Binding an antibody Fv to N-(5'-phosphoribosyl)anthranilate isomerase

The site on this alphaproteobacterial N-(5'-phosphoribosyl)anthranilate isomerase mixes aromatic and aliphatic side chains with polar backbone groups and charges of both signs. An antibody has to cover the greasy surface without leaving the polar groups short of partners. All structures and binding effects described here come from computation and have not been measured.

The target sequence, possibly one domain of the protein: MYNPFIQRIFQSRQARNGGLVRRNIGWVNLFASMEQLEAEVRRRGFHMFVVGDQALILCNSGGLTLVC

The starting Fv: VH: QVQLVESGPGRVKPSQTLSLTCTVSGDSISGGIYPFNWIRQPAGKELEWIGRILSGGSTDYNPSLKSRVTISVDRSKNEFSLTLNSVTAADTAVYFCGRLSEETLRAYWGQGTLVTVSS VL: AIQMTQSPSTLSASVGDRVTITCRASQDVSRLLAWYQQKPGKAPKLLIYDASSLLSGVPTRFSGSGSGTEFTLTISSLQPDDFASYYCQQTRSGRTFGRGTKVEIK

Predicted starting complex, target first:
């Protein structure tokens, strides 16, 4: 499902560079849905974390190890 | 200046389908990601959220209405539509359409249209 | 379904008063709570989303706070234009409205 709001997240400099992108969950919920965001993250093979009211998206597909 | 106007029949017979259209002027639907919402309010009662459609076409409906409701968009007419099947007197209400603009962070609402369900 | 309990149902106040309205959710909604203003015969107007974020054009005398299950809308100095009904809406699941609070002239 295509949503321009979701797609713009992955067009940012940080996302193109494989970095970390942060979005407020309330803002995402206002113009899209967390379900749409999760689906796109999965489709790209990226990683998403929820910390408080923030969605943190690591825009690379490297293996993940939780250190702390 | 963005304006929304609800239109449709003021009266619908029980068991029939209620159909409403929300016409948007002063802005284009075709490029946006703006959620469009339908809500309703029976006379003297609380607001009830019916559902929303996102610019990508996905819909999110009130669980109590989900089996009877459809929200759709016609980009060529700059219109959003609400269809509610198998209506009863309980569906009598003022119906409002609304949208939120990401660019301006402003909400835009129609004036509402009364729909009466009666024989 | 997530139920929203709003209090008080009716509030009488004078221009200049500080007005506080409370909303309680039946389960945790994080910060996914909105506030609306509605005048008789008019569409509801969205004031606040994400518990405390004001929409553009909303006067700064309106503020929201809370998270989890308890939320507050505050009008710091009530103006004549603020006599209206106010509704909270949780936006986590099912987007349920509270029953409203009518703010009346004292």
């Amino acid at each position: 499902m295509y949503n321009p709001f979701i797609q713009r997240i992955f067009q940012s400099r940080q996302a193109r560079n494989g970095g970390l992108v942060r979005r407020n969950i309330g803002w995402v919920n206002l113009f899209a849905s967390m379900e749409q965001l999760e689906a796109e993250v999965r489709r790209r093979g990226f990683h998403m974390f929820v910390v408080g009211d923030q969605a943190l998206i690591l825009c690379n597909s490297g293996g993940l190890t939780l250190v702390c | 200046q963005v304006q929304l106007v609800e239109s449709g029949p003021g009266r619908v017979k029980p068991s029939q389908t209620l159909s409403l259209t929300c016409t948007v002027s002063g802005d284009s639907i075709s490029g946006g990601i703006y959620p469009f919402n339908w809500i309703r309010q029976p006379a003297g009662k609380e607001l009830e959220w019916i559902g929303r459609i996102l610019s990508g076409g996905s819909t999110d409906y009130n669980p109590s209405l989900k089996s009877r409701v459809t929200i759709s968009v016609d980009r060529s007419k700059n219109e959003f539509s609400l269809t509610l099947n198998s209506v009863t007197a309980a569906d009598t209400a003022v119906y409002f359409c609304g949208r939120l603009s990401e660019e301006t962070l402003r909400a835009y609402w129609g004036q509402g249209t009364l729909v009466t369900v009666s024989s | 379904a997530i139920q929203m309990t709003q209090s008080p149902s009716t509030l009488s106040a004078s221009v200049g008063d500080r007005v506080t309205i409370t909303c309680r959710a039946s389960q945790d909604v994080s910060r996914l709570l909105a506030w609306y203003q509605q005048k008789p015969g008019k569409a509801p107007k969205l004031l606040i989303y994400d518990a405390s974020s004001l929409l553009s054009g909303v006067p700064t005398r309106f503020s929201g706070s809370g998270s989890g299950t308890e939320f507050t809308l505050t009008i710091s100095s009530l103006q004549p234009d603020d006599f209206a009904s106010y509704y909270c809406q949780q936006t986590r699941s099912g987007r349920t409205f509270g029953r409203g609070t009518k703010v009346e002239i004292k």

H: and L: mark the antibody's heavy and light chains, and residues without a prefix belong to the target. Numbering runs sequentially along each chain and follows no antibody scheme.

At the start, the heavy chain covers Pro4, Phe5, Trp27, Leu30 and Phe31, all in helices, and pairs with Arg8. The light chain meets the stretch from Asn24 to Leu30 and the loop residue Asp53. Each variant is made from the best design so far and compared with it.

H:L100I is predicted to strengthen binding greatly. This CDR-H3 residue lies against Leu30 and Phe31 both before and after, while H:Arg52 gains a hydrogen bond to the Leu30 backbone. Moving the branch point closer to the main chain may seat the loop better on the same hydrophobic patch. The change is kept.

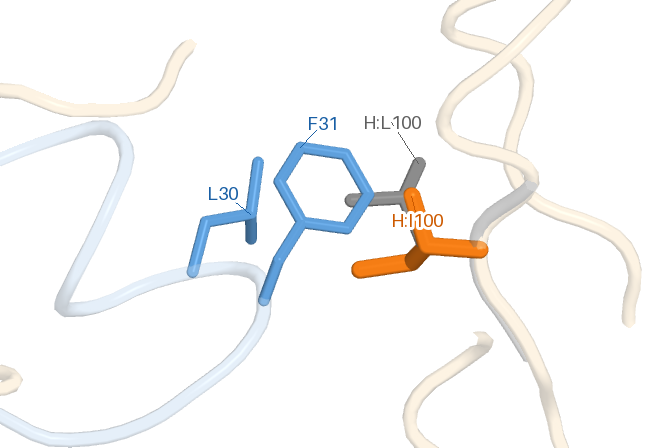
H:L100I beside Leu30 and Phe31, with the old side chain gray, the new one orange and target residues blue. Only one of the repeated predictions is pictured each time, with dashes for its possible hydrogen bonds; the text follows the consensus of the predictions, so the two can differ.

H:Y34I is predicted to bind much worse. The CDR-H1 tyrosine has no stable contact with the target, yet the variant cannot be docked with confidence. Contacts do not explain this, though the ring may support the loop's shape.

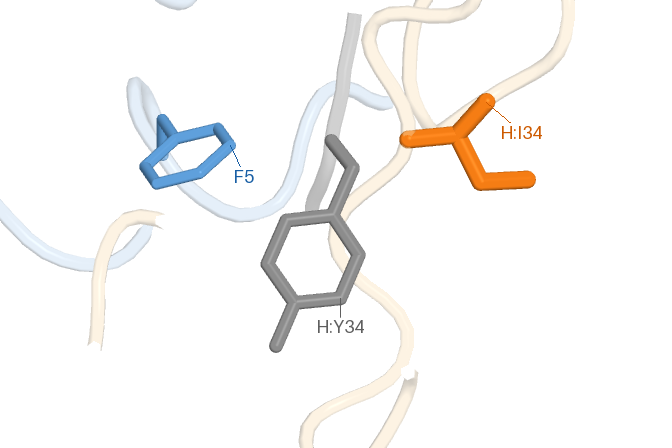
H:Y34I near Phe5, with the variant laid onto the earlier design's pose.

For H:R52F, the predicted effect is strongly negative. The CDR-H2 arginine hydrogen-bonds to the backbone of Asn29, Leu30 and Ala32, where a helix gives way to a loop. Phenylalanine cannot donate these bonds and instead lies against Pro4 and Phe31 in a shifted pose. H:Leu54 leaves Ala32, and L:Thr91 loses a hydrogen bond to Asn29. The new hydrophobic contact appears to be a poor substitute for the polar anchor.

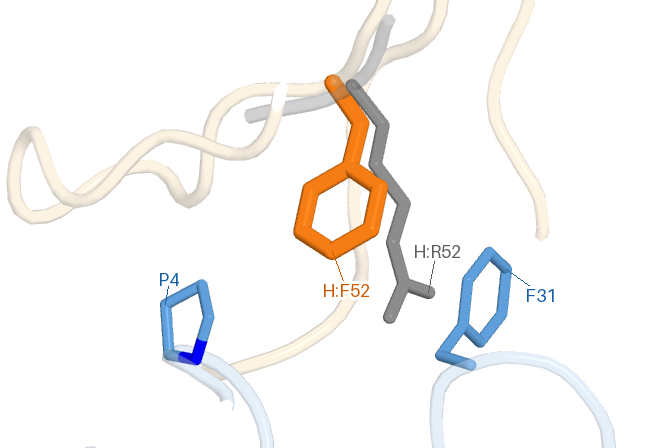
H:R52F with Pro4 and Phe31, the old binder laid onto the new pose.

H:S55I + L:T91V is predicted to weaken binding sharply. H:Ser55 in CDR-H2 only grazes Pro4, whereas L:Thr91 in CDR-L3 bonds to Asn29 through both backbone and side chain. The variant has no reliable pose. Valine's lack of a hydroxyl or isoleucine's extra bulk could be responsible.

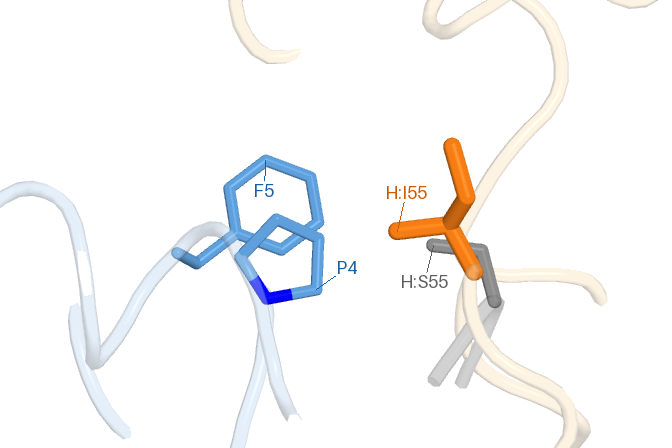
H:S55I near Pro4 and Phe5.

H:P35A + H:E102H is predicted to bind better. In CDR-H1, alanine only brushes Leu30 and Phe31, where proline rested against Phe31. In CDR-H3, histidine keeps the glutamate's contacts with Phe5, Trp27 and Phe31, trading a salt bridge to Arg8 for a hydrogen bond to Trp27. H:Ile33 now reaches Arg8, and H:Ile100 loses Leu30. A mostly neutral ring may suit these aromatic neighbours better than a carboxylate, but neither change is tested alone. Both are carried forward.

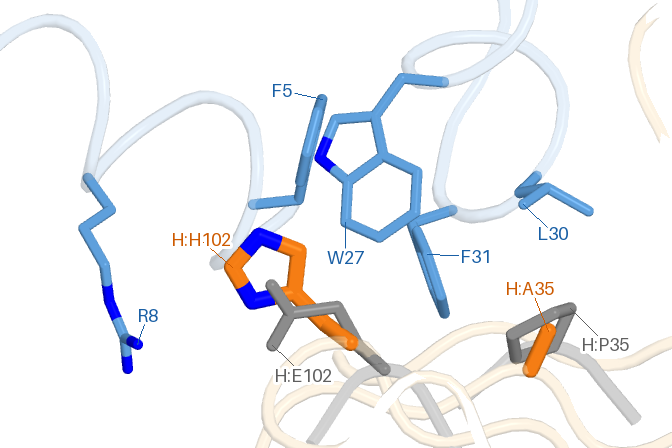
H:P35A + H:E102H among Phe5, Arg8, Trp27, Leu30 and Phe31.

H:L54R + L:R95P is predicted to weaken binding. H:Leu54 covers Phe31 and Ala32. The new arginine keeps these contacts and bonds to the backbone of Asn29, Leu30 and Ala32, but H:Arg52 loses its bonds to Leu30 and Ala32, so the arginines seem to compete. Proline in CDR-L3 also removes the bond from L:Arg95 to the Asn29 backbone. H:Ala35 packs more closely, while H:Ile100 loses Phe31.

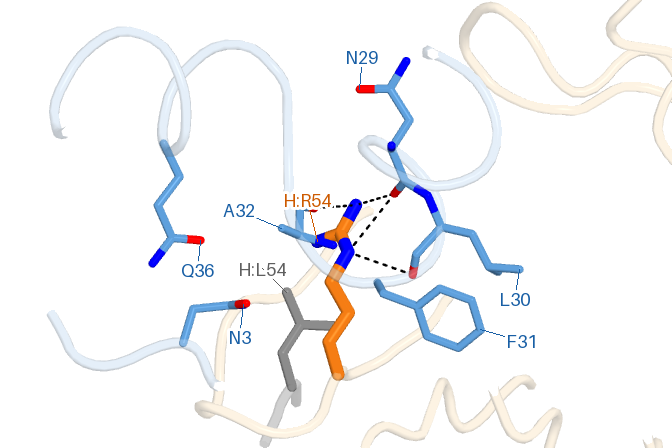
H:L54R with Asn29, Leu30, Phe31 and Ala32.

With H:S101D + L:Y49K, the predicted effect is large and negative. H:Ser101 in CDR-H3 hardly meets Phe31, and the same is true of aspartate. The framework residue L:Tyr49 spans Gly26, Trp27 and Leu30, of which lysine keeps only Trp27. L:Leu32 and L:Thr91 also lose contacts with Asn29. A slender, charged side chain probably covers this helix poorly, although the aspartate may share the blame.

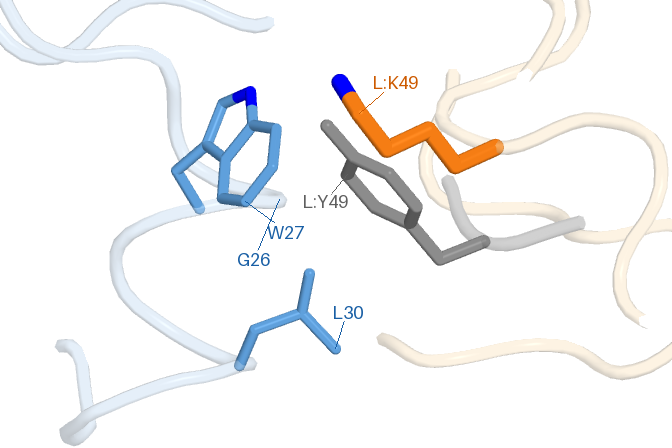
L:Y49K against Gly26, Trp27 and Leu30.

H:E103D + L:Y49W is predicted to strengthen binding. The shorter acid in CDR-H3 preserves the glutamate's salt bridge to Arg8. Tryptophan lies across Trp27, Asn29 and Leu30 and hydrogen-bonds to the backbone of Gly26, which tyrosine only leaned on. H:Ile100 regains Leu30, while H:His102 no longer packs against Trp27. The indole's broad face and NH donor offer a plausible reason for the gain, but the aspartate may contribute too. Both join the best design so far.

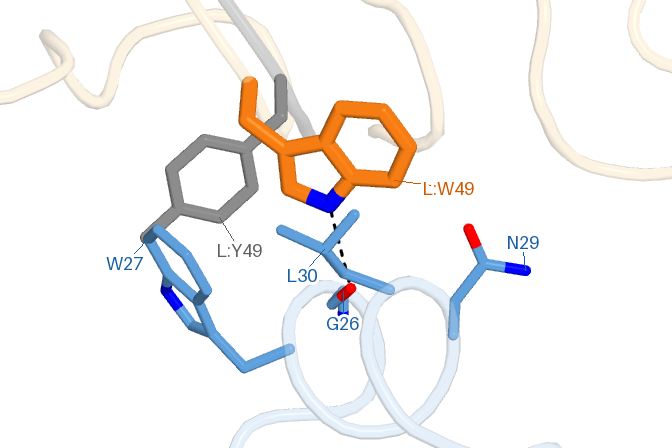
L:Y49W against Gly26, Trp27, Asn29 and Leu30.

L:R31I is predicted to bind far worse. The CDR-L1 arginine forms a salt bridge with Asp53, and isoleucine touches that acid without balancing its charge. L:Trp49 and L:Thr91 lose their hold on Asn29 as well. Since L:Asp50 also sits near Asp53, the arginine may be easing repulsion between the acids.

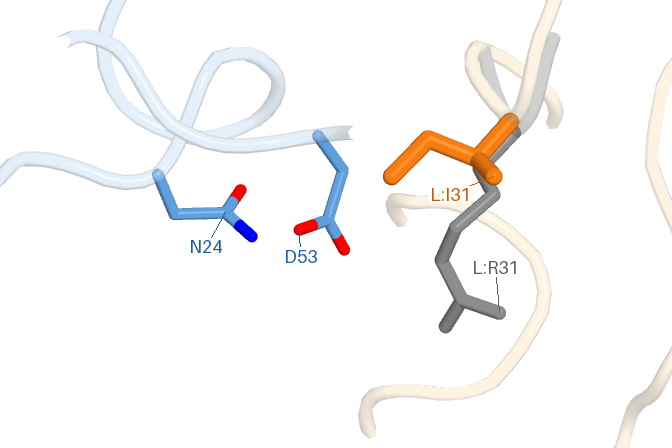
L:R31I with Asn24 and Asp53.

H:I33W + L:D50T has a strongly negative predicted effect. H:Ile33 in CDR-H1 nestles among Pro4, Phe5, Arg8 and Phe31, while L:Asp50 in CDR-L2 bonds to the strand residue Asn24 and rests on Gly26. No trustworthy pose emerges for the variant. Tryptophan may be too large, or threonine may miss Asn24.

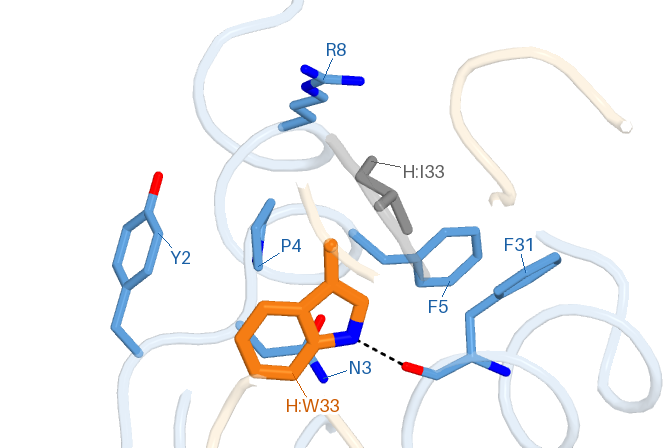
H:I33W among Pro4, Phe5, Arg8 and Phe31.

H:I33R is predicted to weaken binding severely, and the model cannot place this variant confidently. The change puts a long cation among nonpolar rings and next to Arg8. Together with the tryptophan variant, it suggests that this spot suits a compact hydrophobic residue.

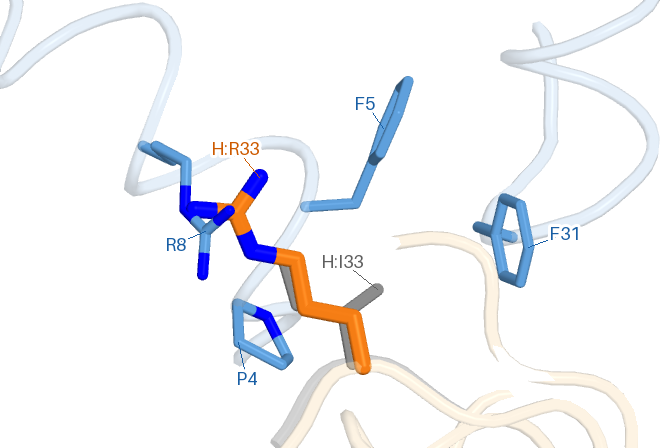
H:I33R near Pro4, Phe5, Arg8 and Phe31, with the variant laid onto the earlier design's pose.

H:R52K + L:R95D is predicted to bind much worse. Lysine keeps the charge but only skims Asn29 and Leu30, making none of arginine's backbone bonds, and aspartate loses the bond that L:Arg95 makes to Asn29. Despite new light-chain contacts at Gly26, the bond from H:Ser58 to Gln36 and the Asp53 salt bridge disappear. Charge alone seems unable to replace the guanidinium's spread of donors, though both changes may matter.

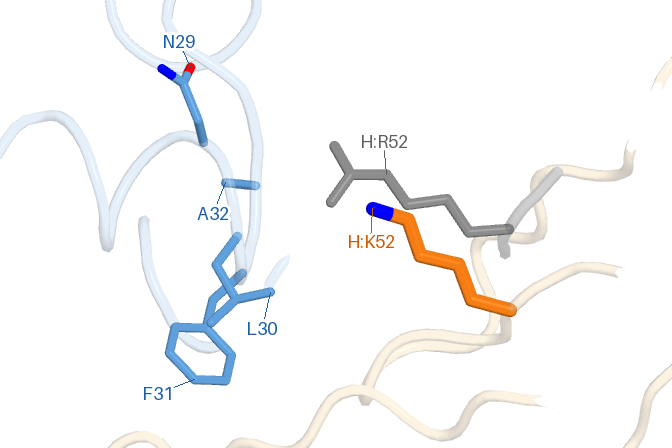
H:R52K with Asn29, Leu30, Phe31 and Ala32.

For H:R52Q + L:T91I, the predicted effect is also strongly negative. Glutamine makes only glancing contact with Leu30, and isoleucine loses threonine's bonds to Asn29. The links to Gln36 and Asp53 go too. Both chains give up polar contacts on the same helix end, which probably loosens the wider interface.

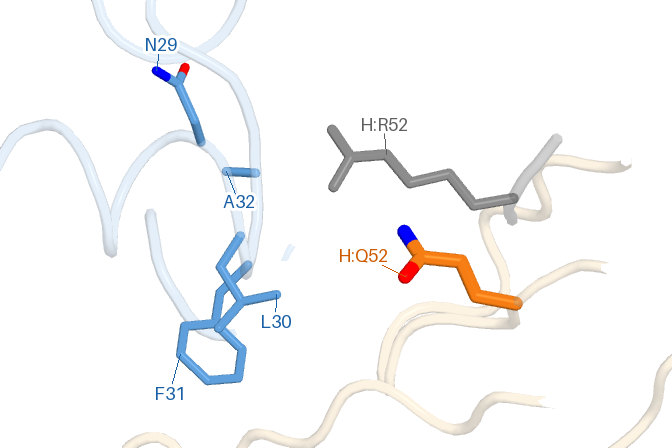
H:R52Q with Asn29, Leu30, Phe31 and Ala32.

H:G57Y is predicted to leave binding about the same. The CDR-H2 glycine sits at the fringe, just brushing Met1, and tyrosine finds no lasting partner. The ring appears to be tolerated without adding anything, and it is not kept.

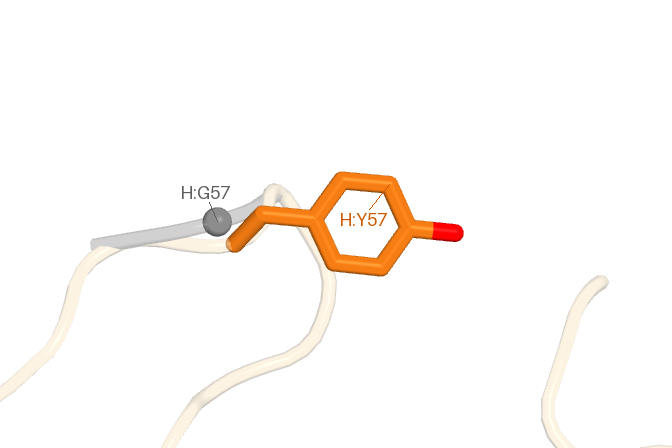
H:G57Y, with no target residue close enough to be drawn.

H:G56P + L:S53T is predicted to weaken binding greatly. H:Gly56 in CDR-H2 lightly touches Met1, Tyr2 and Pro4, and proline grazes only Tyr2. In CDR-L2, threonine loses serine's faint contact with Trp27. H:Ser55 also comes away from Pro4. These small losses hardly explain the result, but proline may distort a turn that needs glycine's flexibility.

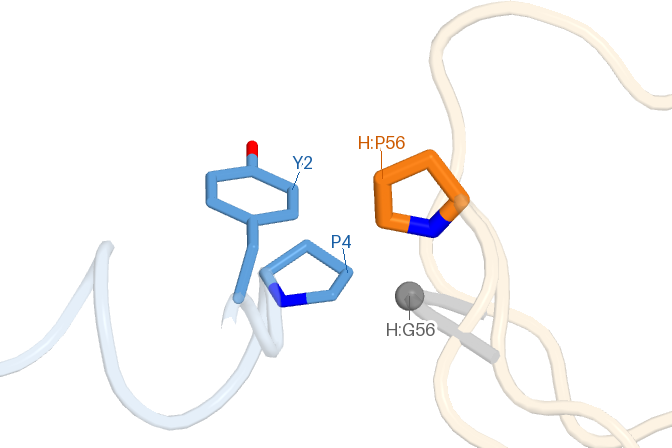
H:G56P near Tyr2 and Pro4.

H:R52T + L:W49M is predicted to bind far worse. Threonine makes no stable contact in place of arginine's backbone bonds. Methionine still covers Trp27 and Leu30 but loses tryptophan's Gly26 bond and Asn29 contact. H:Ala35 gains Phe31, while contacts with Pro4 and Gln36 drop away elsewhere. Hydrophobic coverage apparently cannot make up for the missing donors.

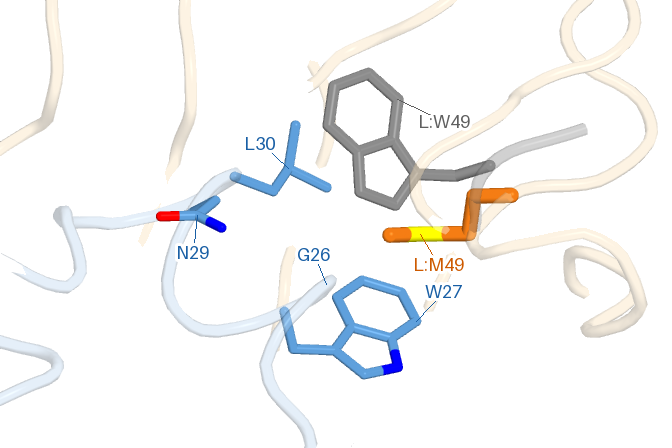
L:W49M against Gly26, Trp27, Asn29 and Leu30.

H:R52I + L:D50Q has a large negative predicted effect and gives no dependable pose. Isoleucine has no side-chain donor for the helix end. Glutamine removes the like charge near Asp53 but may disturb the fit against Asn24 and Gly26. Every variant replacing H:Arg52 is predicted to bind much worse, so this one says little about glutamine itself.

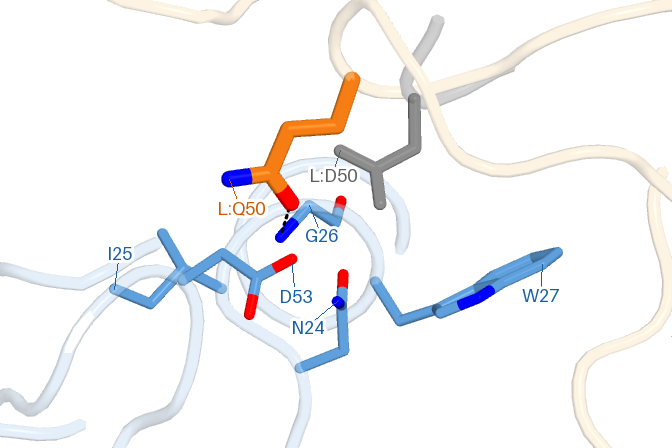
L:D50Q with Asn24, Gly26, Trp27 and Asp53.

The best design overall carries H:P35A + H:L100I + H:E102H + H:E103D + L:Y49W. It is predicted to bind far better than the starting Fv, with a confidently modelled interface.

Its sequence: VH: QVQLVESGPGRVKPSQTLSLTCTVSGDSISGGIYAFNWIRQPAGKELEWIGRILSGGSTDYNPSLKSRVTISVDRSKNEFSLTLNSVTAADTAVYFCGRISHDTLRAYWGQGTLVTVSS VL: AIQMTQSPSTLSASVGDRVTITCRASQDVSRLLAWYQQKPGKAPKLLIWDASSLLSGVPTRFSGSGSGTEFTLTISSLQPDDFASYYCQQTRSGRTFGRGTKVEIK

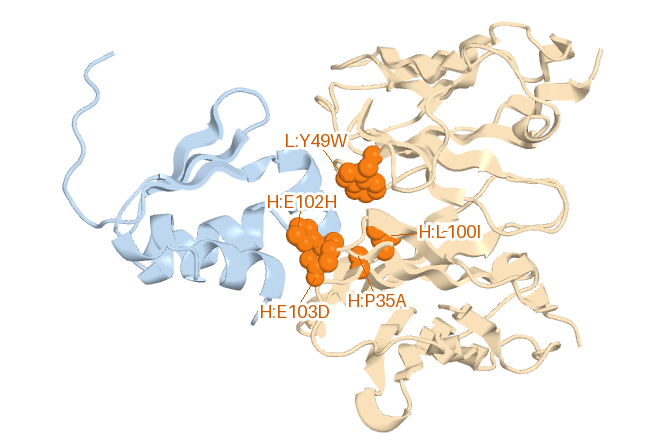
The final complex, with the target pale blue, the binder pale orange and side chains that differ from the start as orange spheres.

The predictions favor a binder that supplies hydrogen bonds to the backbone from Asn29 to Ala32 and fits closely over the neighbouring hydrophobic surface. H:Arg52 is the best-supported polar anchor, joined by L:Thr91 and L:Arg95 at Asn29. The patch formed by Pro4, Phe5, Leu30 and Phe31 suits compact, branched H:Ile33 and H:Ile100, while Asp53 calls for the positive charge of L:Arg31.

With less certainty, because they were changed in pairs, the predictions favor broad, hydrogen-bonding L:Trp49 across Gly26 to Leu30, small H:Ala35 and aromatic H:His102 near Phe31, and acidic H:Asp103 facing Arg8. They argue against replacing the anchoring arginines, crowding H:Arg52 with another arginine, or putting bulk or positive charge in place of H:Ile33. H:Tyr34, and possibly H:Gly56, are best left alone even though they make little contact with the target.